# Designing a minibinder against a STAS domain

A phenylalanine sits on a loop beside a mostly helical site on our target, a STAS domain from Akkermansiaceae. An 82-residue minibinder lays its first helix against this aromatic ring and across the nearby helices. The structures here are models, and every effect on binding comes from a calculation, not a measurement.

Target sequence: MVNTDSSITYHVFDRFLWVRCANRGSFVNSSILKSIADQYVDDGGRCVVVDLEICAGVDSTFMGTMAGIARRLMPLGGSLQVATPSERSRAALESLGLDALMEIDPPTAPWRGHLDELRAELHSSDIPMDMPDLDRTKHVLDAHNTLSDISPENAEQFKYVRESLEEEIKRKS

Starting binder: NKTSSRFRFALKDALAALIYLRAERTKDPAEKKALKELSKELQDLDDDSSAETLVSLARKYFSKFPNSSGGLVKLFDDFIDD

Co-folded model of the target and the binder:
Amino acid sequence: MVNTDSSITYHVFDRFLWVRCANRGSFVNSSILKSIADQYVDDGGRCVVVDLEICAGVDSTFMGTMAGIARRLMPLGGSLQVATPSERSRAALESLGLDALMEIDPPTAPWRGHLDELRAELHSSDIPMDMPDLDRTKHVLDAHNTLSDISPENAEQFKYVRESLEEEIKRKS
Amino acid sequence: NKTSSRFRFALKDALAALIYLRAERTKDPAEKKALKELSKELQDLDDDSSAETLVSLARKYFSKFPNSSGGLVKLFDDFIDD
């Protein structure tokens, strides 16, 4: 039976952080991805792998969060990779230009022969999905600002979204 | 024109998030629940969903909550009528 609850599981391996998203990656759980990745990078980690094998879809906030992590890693000499995305998820990432920021399912990745072993080590995050409403609103805006910075096409596409989120923040402040 | 008459994949996701965030500050329990349901319906739409599909979802919500905030009406209008 398919579990309809979305979840984030992860493990810090010697050479990379592995983060797996089940069911959906969305504005509901993207802050958990951000928190795990930010802590890993703060601790000196430089390679993040986002595993989308059992992810049915990703929304723009989740993708913007991935883009933000990738952008943080680049000046540090690090990288973000996407493992085993569906064709739908790959198309979504590429439609927003994220293939310029990350390696989508690279055929030569060192982890390819070890997927079952890696995935067996993953555990749930202790980070609660619930967060203060204002903080979630700011998180969603930050993700869309990041997407907007990728290209002028993205900036135009998300202009109204950013304006609406800025208004929402004012109402909640 | 064609962009404003057709709902882009990324825009429906953003609208779903905005509706959810609106629900968080909505005090009426029935309206709050309906907004969260609307957000989920928007998240579940196919990537190629038309503006007509979005209009249909909006009309369904407003038939139940005709006195809803003018800000919410404007939000849908800005995503559809451009």

Each candidate makes swaps in the parent sequence, the best binder so far, and is compared with it. Residues belong to the binder unless marked as the target's.

## Along the first helix

Problem: Arg8 grazes target Gln157, while Ala10, Leu11 and Tyr20 rest on target Phe158, Gln157 and Phe27, respectively. What does Arg8Tyr/Ala10Gly/Leu11Val/Tyr20Phe do?

Solution: Predicted affinity falls. Phe20 adds target Arg136, but Tyr8 finds no steady partner, Gly10 and Val11 only skim the surface, and Leu21 loses its backbone hydrogen bond to target Lys172. Smaller side chains may loosen the packing, and glycine tends to destabilize helices.

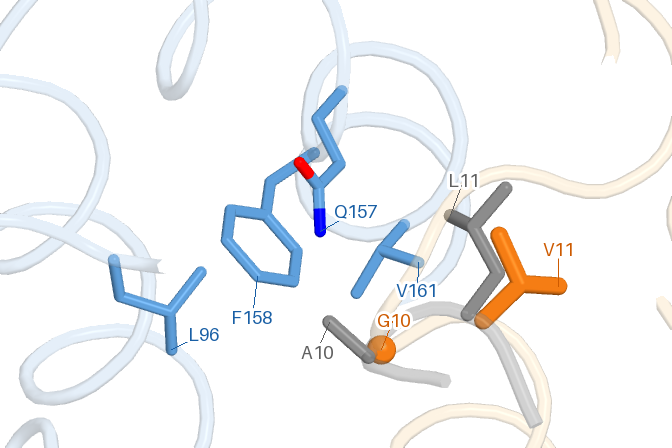
Ala10Gly and Leu11Val near target Gln157 and Phe158, with old side chains gray, new ones orange and target residues blue. Throughout, dashed lines are the polar contacts of just the one model drawn; the description keeps to bonds found in a majority of the models.

Problem: Leu18 lies against target Ser164 and Leu165, and Arg22 brushes target Glu168. How does Leu18Ile/Arg22Val fare?

Solution: It outperforms the parent in silico, and both swaps carry forward. Ile18 meets target Val161 and Leu165, while Val22 settles against target Glu168. The branched side chains may fit this helix more snugly, though their contributions cannot be separated.

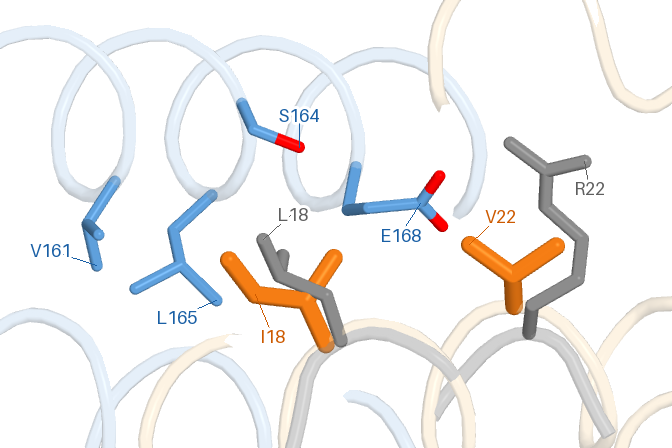
Leu18Ile and Arg22Val beside target Val161, Ser164, Leu165 and Glu168.

Problem: Ala14 touches target His144 and Val161, Ala17 meets target Phe27, Asp78 grazes target Tyr160, and Thr3 has no steady partner. What follows from Thr3Ser/Ala14Asn/Ala17Val/Asp78Tyr?

Solution: The modelled interaction gets weaker. Val17 adds target Val140 and Tyr78 leans on target Tyr160, but the binder shifts. Asn14 loses target His144, and Ile18 and Leu21 lose contacts too. Extra bulk at the two alanines may push the helix out of place.

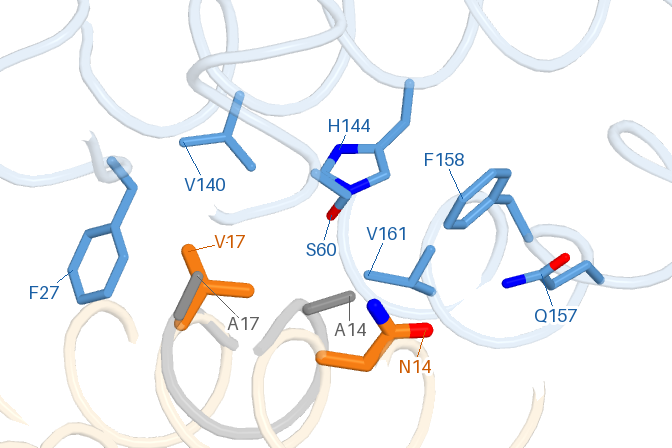
Ala14Asn and Ala17Val among target Phe27, Val140, His144 and Val161.

Problem: Ala14 sits against target His144 and Val161, and Leu75, on the fourth helix, against target Tyr160. What about Ala14Leu/Leu75Asn?

Solution: The predicted loss is large. Leu14 meets target Tyr160 and Val161, Asn75 makes only glancing contact, and the binder again shifts, pulling Leu21 from target Val140 and Lys172. Crowding at 14 would fit both this result and the last, though lost hydrophobic packing at 75 may contribute.

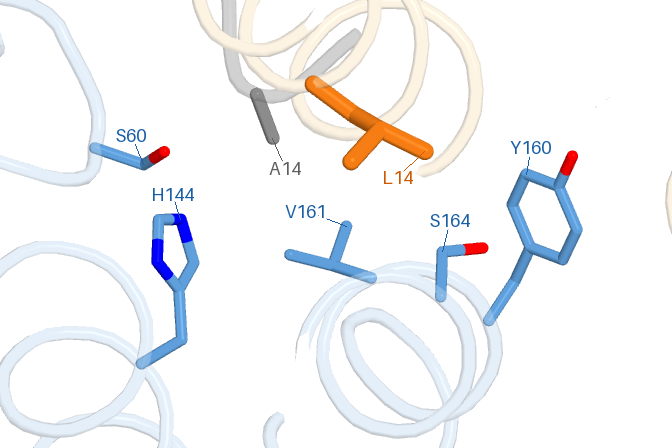
Ala14Leu near target His144, Tyr160 and Val161.

## The loop phenylalanine and the flanking contacts

Problem: Tyr20 rests on target Phe27. What does Tyr20Phe do alone?

Solution: Predicted affinity holds about level, so the parent stays. Phe20 keeps the ring contact and adds target Arg136, suggesting that the hydroxyl matters little.

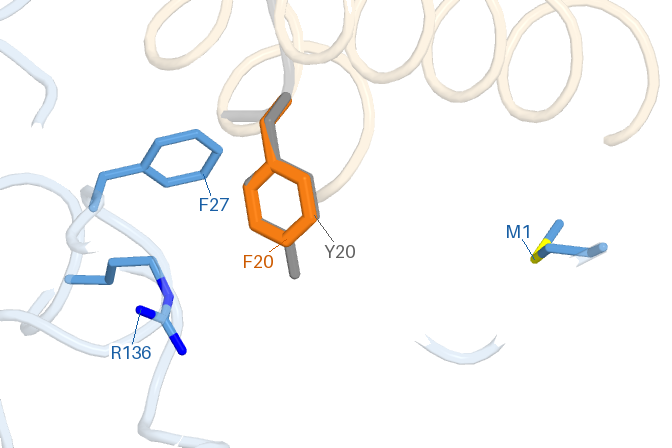
Tyr20Phe beside target Phe27 and Arg136.

Problem: Arg6 lies on target Ala91, and Ala14 on target His144 and Val161. How does Arg6Leu/Ala14Val compare?

Solution: It scores far below the parent, with no reliable placement of the binder. There are no new contacts to interpret, but a larger residue at 14 once more accompanies a loss, which hints at limited room.

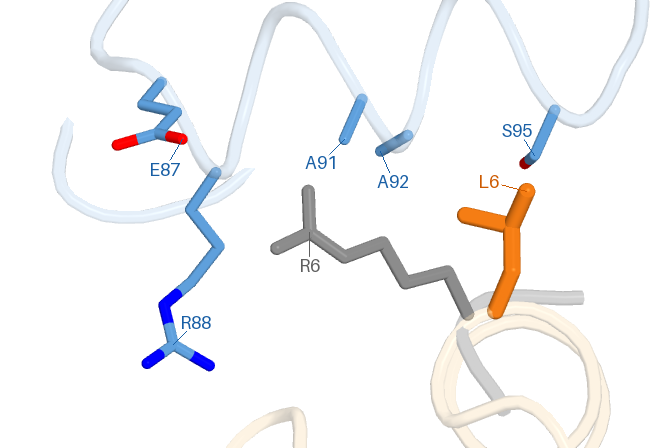
Arg6Leu, overlaid on the parent's pose, near target Arg88, Ala91 and Ala92.

Problem: Phe7 contacts target Leu96 and Gln157, and Ala17 target Phe27. Arg25 forms a salt bridge with target Glu168, while Ser63 has no steady partner. What comes of Phe7Leu/Ala17Asp/Arg25Lys/Ser63Gly?

Solution: Predicted affinity falls sharply, and the complex cannot be modelled with confidence. Burying aspartate's charge against an aromatic ring is a plausible cause, although the other swaps may contribute.

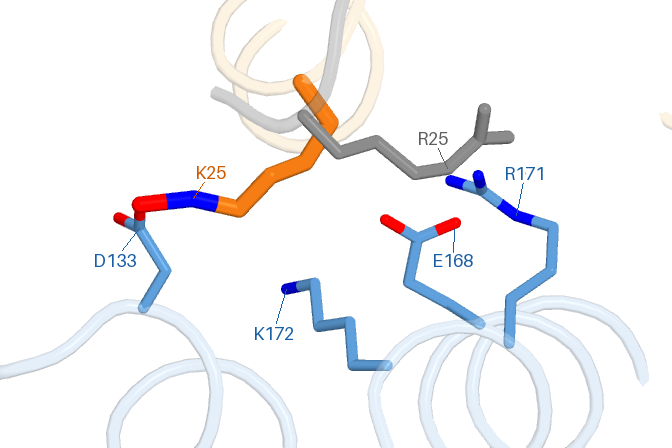
Arg25Lys with target Glu168, Arg171 and Lys172.

Problem: Tyr20 and Leu75 each meet an aromatic ring, target Phe27 and Tyr160. What is the effect of Tyr20Phe/Leu75Tyr?

Solution: The candidate roughly ties with the parent and is set aside. Phe20 adds target Val2 and Arg136. Tyr75 trades target Tyr160 for Ser164 and hydrogen-bonds to target Glu168, perhaps an even exchange.

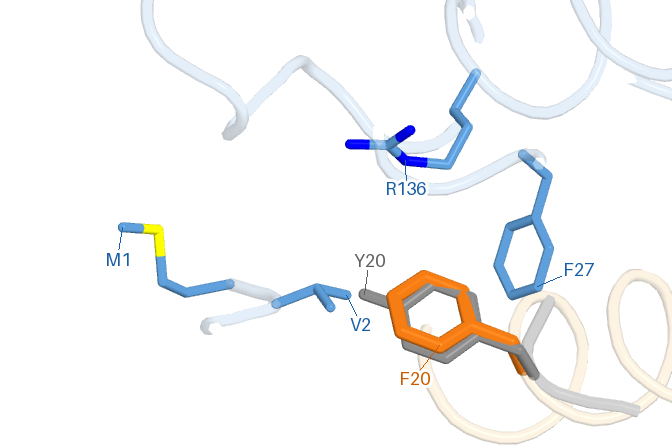
Tyr20Phe near target Val2, Phe27 and Arg136.

Problem: Arg6 touches target Ala91, and Leu11 target Gln157 and Phe158. Leu75 rests on target Tyr160, which Lys74 grazes. Where does Arg6Lys/Leu11Glu/Lys74Gln/Leu75Val land?

Solution: The modelled interaction is essentially unchanged, and the parent remains. Lys6 and Gln74 have no steady partners, while Glu11 and Val75 make only faint contact. These positions apparently contribute little individually.

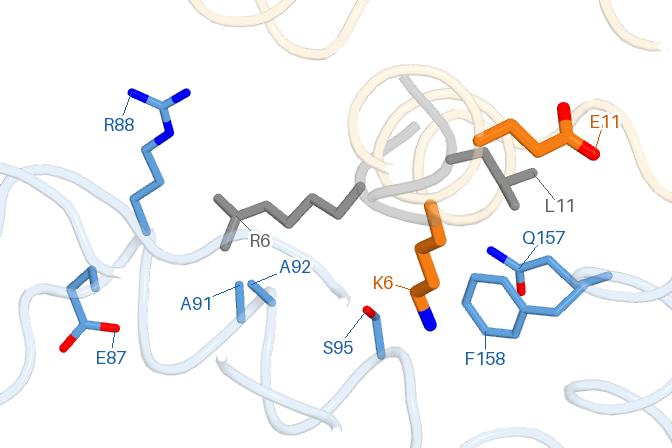
Arg6Lys and Leu11Glu near target Ala91, Gln157 and Phe158.

Problem: Ala17 faces target Phe27. Leu21 nestles among target Arg136, Thr137 and Val140, its backbone hydrogen-bonded to target Lys172. What happens with Ala17Leu/Leu21Gln?

Solution: The candidate underperforms badly in silico and finds no dependable binding position. Leucine may be too bulky at 17, glutamine too polar at 21, or both.

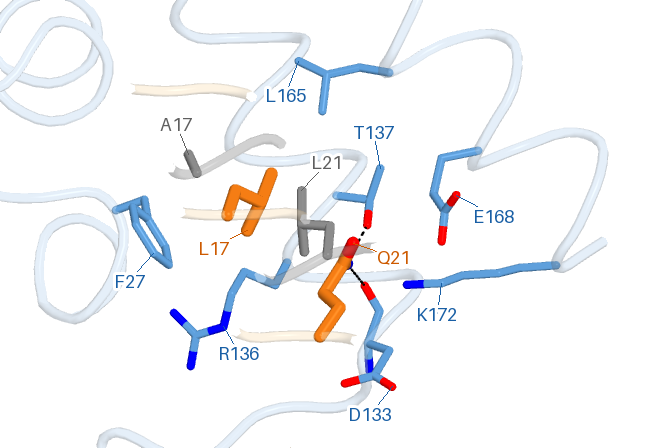
Ala17Leu and Leu21Gln among target Phe27, Arg136, Thr137 and Lys172.

## Around target Leu96 and Phe158

Problem: In the current parent, Ala10 makes a backbone hydrogen bond with target Ser60, and Tyr20 lies on target Phe27. How does Ala10Ile/Tyr20Phe perform?

Solution: Predicted affinity rises, making this the new parent. Ile10 reaches target Met63, Leu96 and Phe158, while Phe20 stays on target Phe27. Since Tyr20Phe alone is neutral, the gain probably comes from isoleucine filling a hydrophobic space that alanine leaves open.

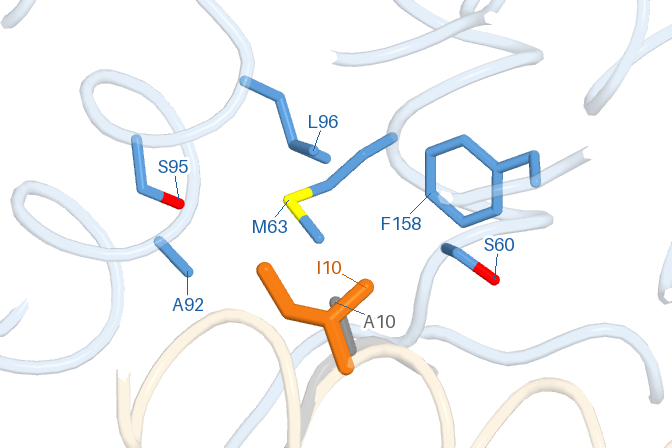
Ala10Ile among target Met63, Leu96 and Phe158.

Problem: Phe7 meets target Leu96 and Gln157, and Asp13 forms a salt bridge with target Arg24. Phe20 rests on target Phe27, and Gly71 skims target Ser164. What does Phe7Met/Asp13Asn/Phe20Met/Gly71Asn bring?

Solution: There is no clear predicted gain or loss, so the parent stands. Both methionines keep their predecessors' partners, Asn13 gives up the salt bridge, and Asn71 only brushes the target. Opposing effects could be cancelling.

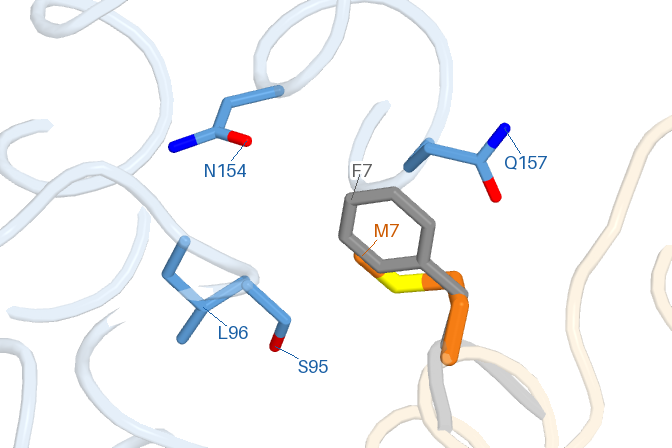
Phe7Met near target Leu96 and Gln157.

Problem: Phe7 still lies against target Leu96 and Gln157. What about Phe7Met by itself?

Solution: It scores above the parent and is kept. Met7 retains both partners and adds target Phe158, perhaps because a flexible chain fits where a rigid ring cannot. The previous candidate's other swaps apparently mask this benefit.

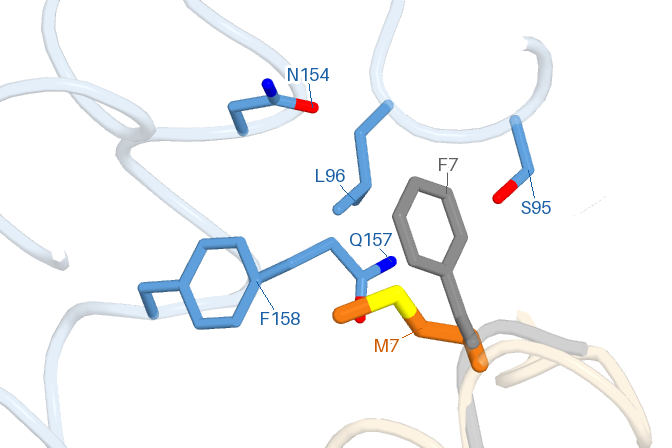
Phe7Met with target Leu96, Gln157 and Phe158.

## The second and fourth helices

Problem: Asp78 grazes target Tyr160, while Glu37, Asp77 and Phe79 have no steady target contact. What results from Glu37Gln/Asp77Asn/Asp78Thr/Phe79Leu?

Solution: The modelled interaction gets stronger, and all four swaps join the parent. Contacts do not explain it: Thr78 still only grazes target Tyr160, and the others gain no partners. Removing three negative charges might help near the target's acidic residues, but that is conjecture.

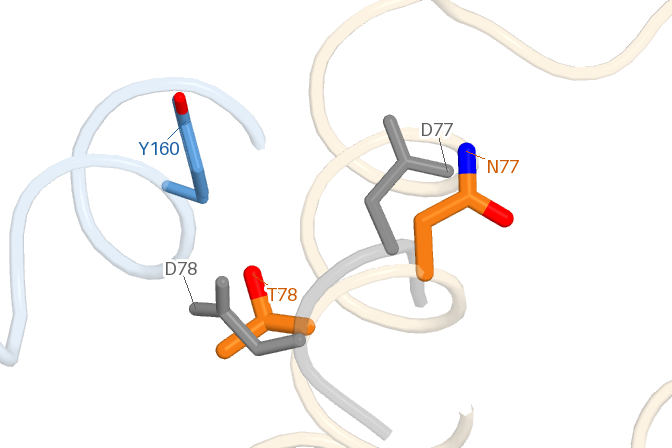
Asp77Asn and Asp78Thr near target Tyr160.

Problem: Gln43 brushes target Phe27, and Gly71's backbone hydrogen-bonds to target Ser164 and Glu167. How does Gln43Met/Gly71Ser fare?

Solution: It scores level with the parent, which is retained. Met43 rests on target Phe27 and makes a backbone hydrogen bond with target Arg24. Ser71 bonds to target Glu163 instead of glycine's partners, while Lys74 loses its salt bridge to that glutamate. The gains and losses may balance.

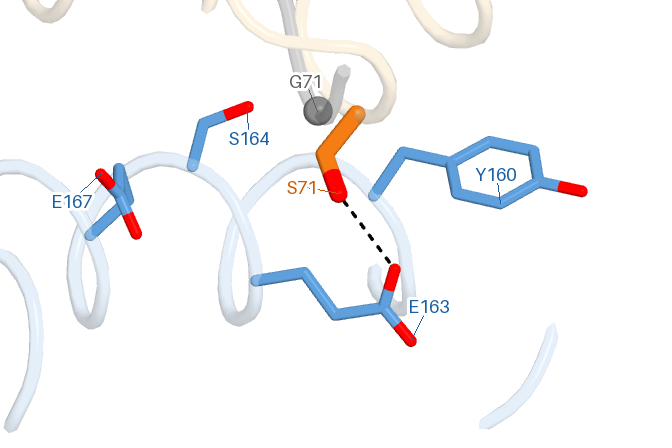
Gly71Ser beside target Glu163, Ser164 and Glu167.

## What the target wants

The best design carries Phe7Met/Ala10Ile/Leu18Ile/Tyr20Phe/Arg22Val/Glu37Gln/Asp77Asn/Asp78Thr/Phe79Leu. It scores far above the start, with a confidently modelled interface.

Final binder: NKTSSRMRFILKDALAAIIFLVAERTKDPAEKKALKQLSKELQDLDDDSSAETLVSLARKYFSKFPNSSGGLVKLFNTLIDD

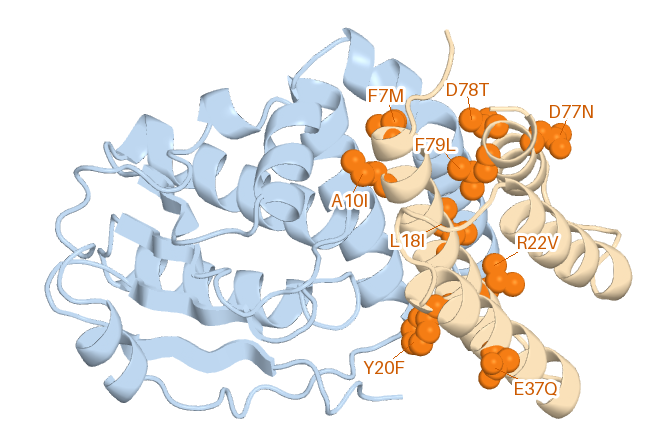
The final complex, with the target pale blue, the binder pale orange and side chains that differ from the start as orange spheres.

The predictions favor a first helix with well-fitted hydrophobic side chains. The clearest cases are flexible Met7 and branched Ile10, both against target Leu96 and Phe158. Ile18 and Val22 are favored together along target Val161 to Glu168. Position 20 accepts either tyrosine or phenylalanine against target Phe27.

The models also favor keeping Leu21 against target Val140 and Arg25 paired with target Glu168, although neither is changed alone. Salt bridges from Asp13 and Asp47 to target Arg24 and Arg88 complete the polar rim. Positions 6, 11 and 75 tolerate some variety, and the fourth helix may prefer less negative charge.

Above all, the predictions favor leaving Ala14 and Ala17 small. Every candidate that enlarges either one shows a predicted loss, always alongside other swaps, so bulk at either position and charge at 17 are the first things to avoid.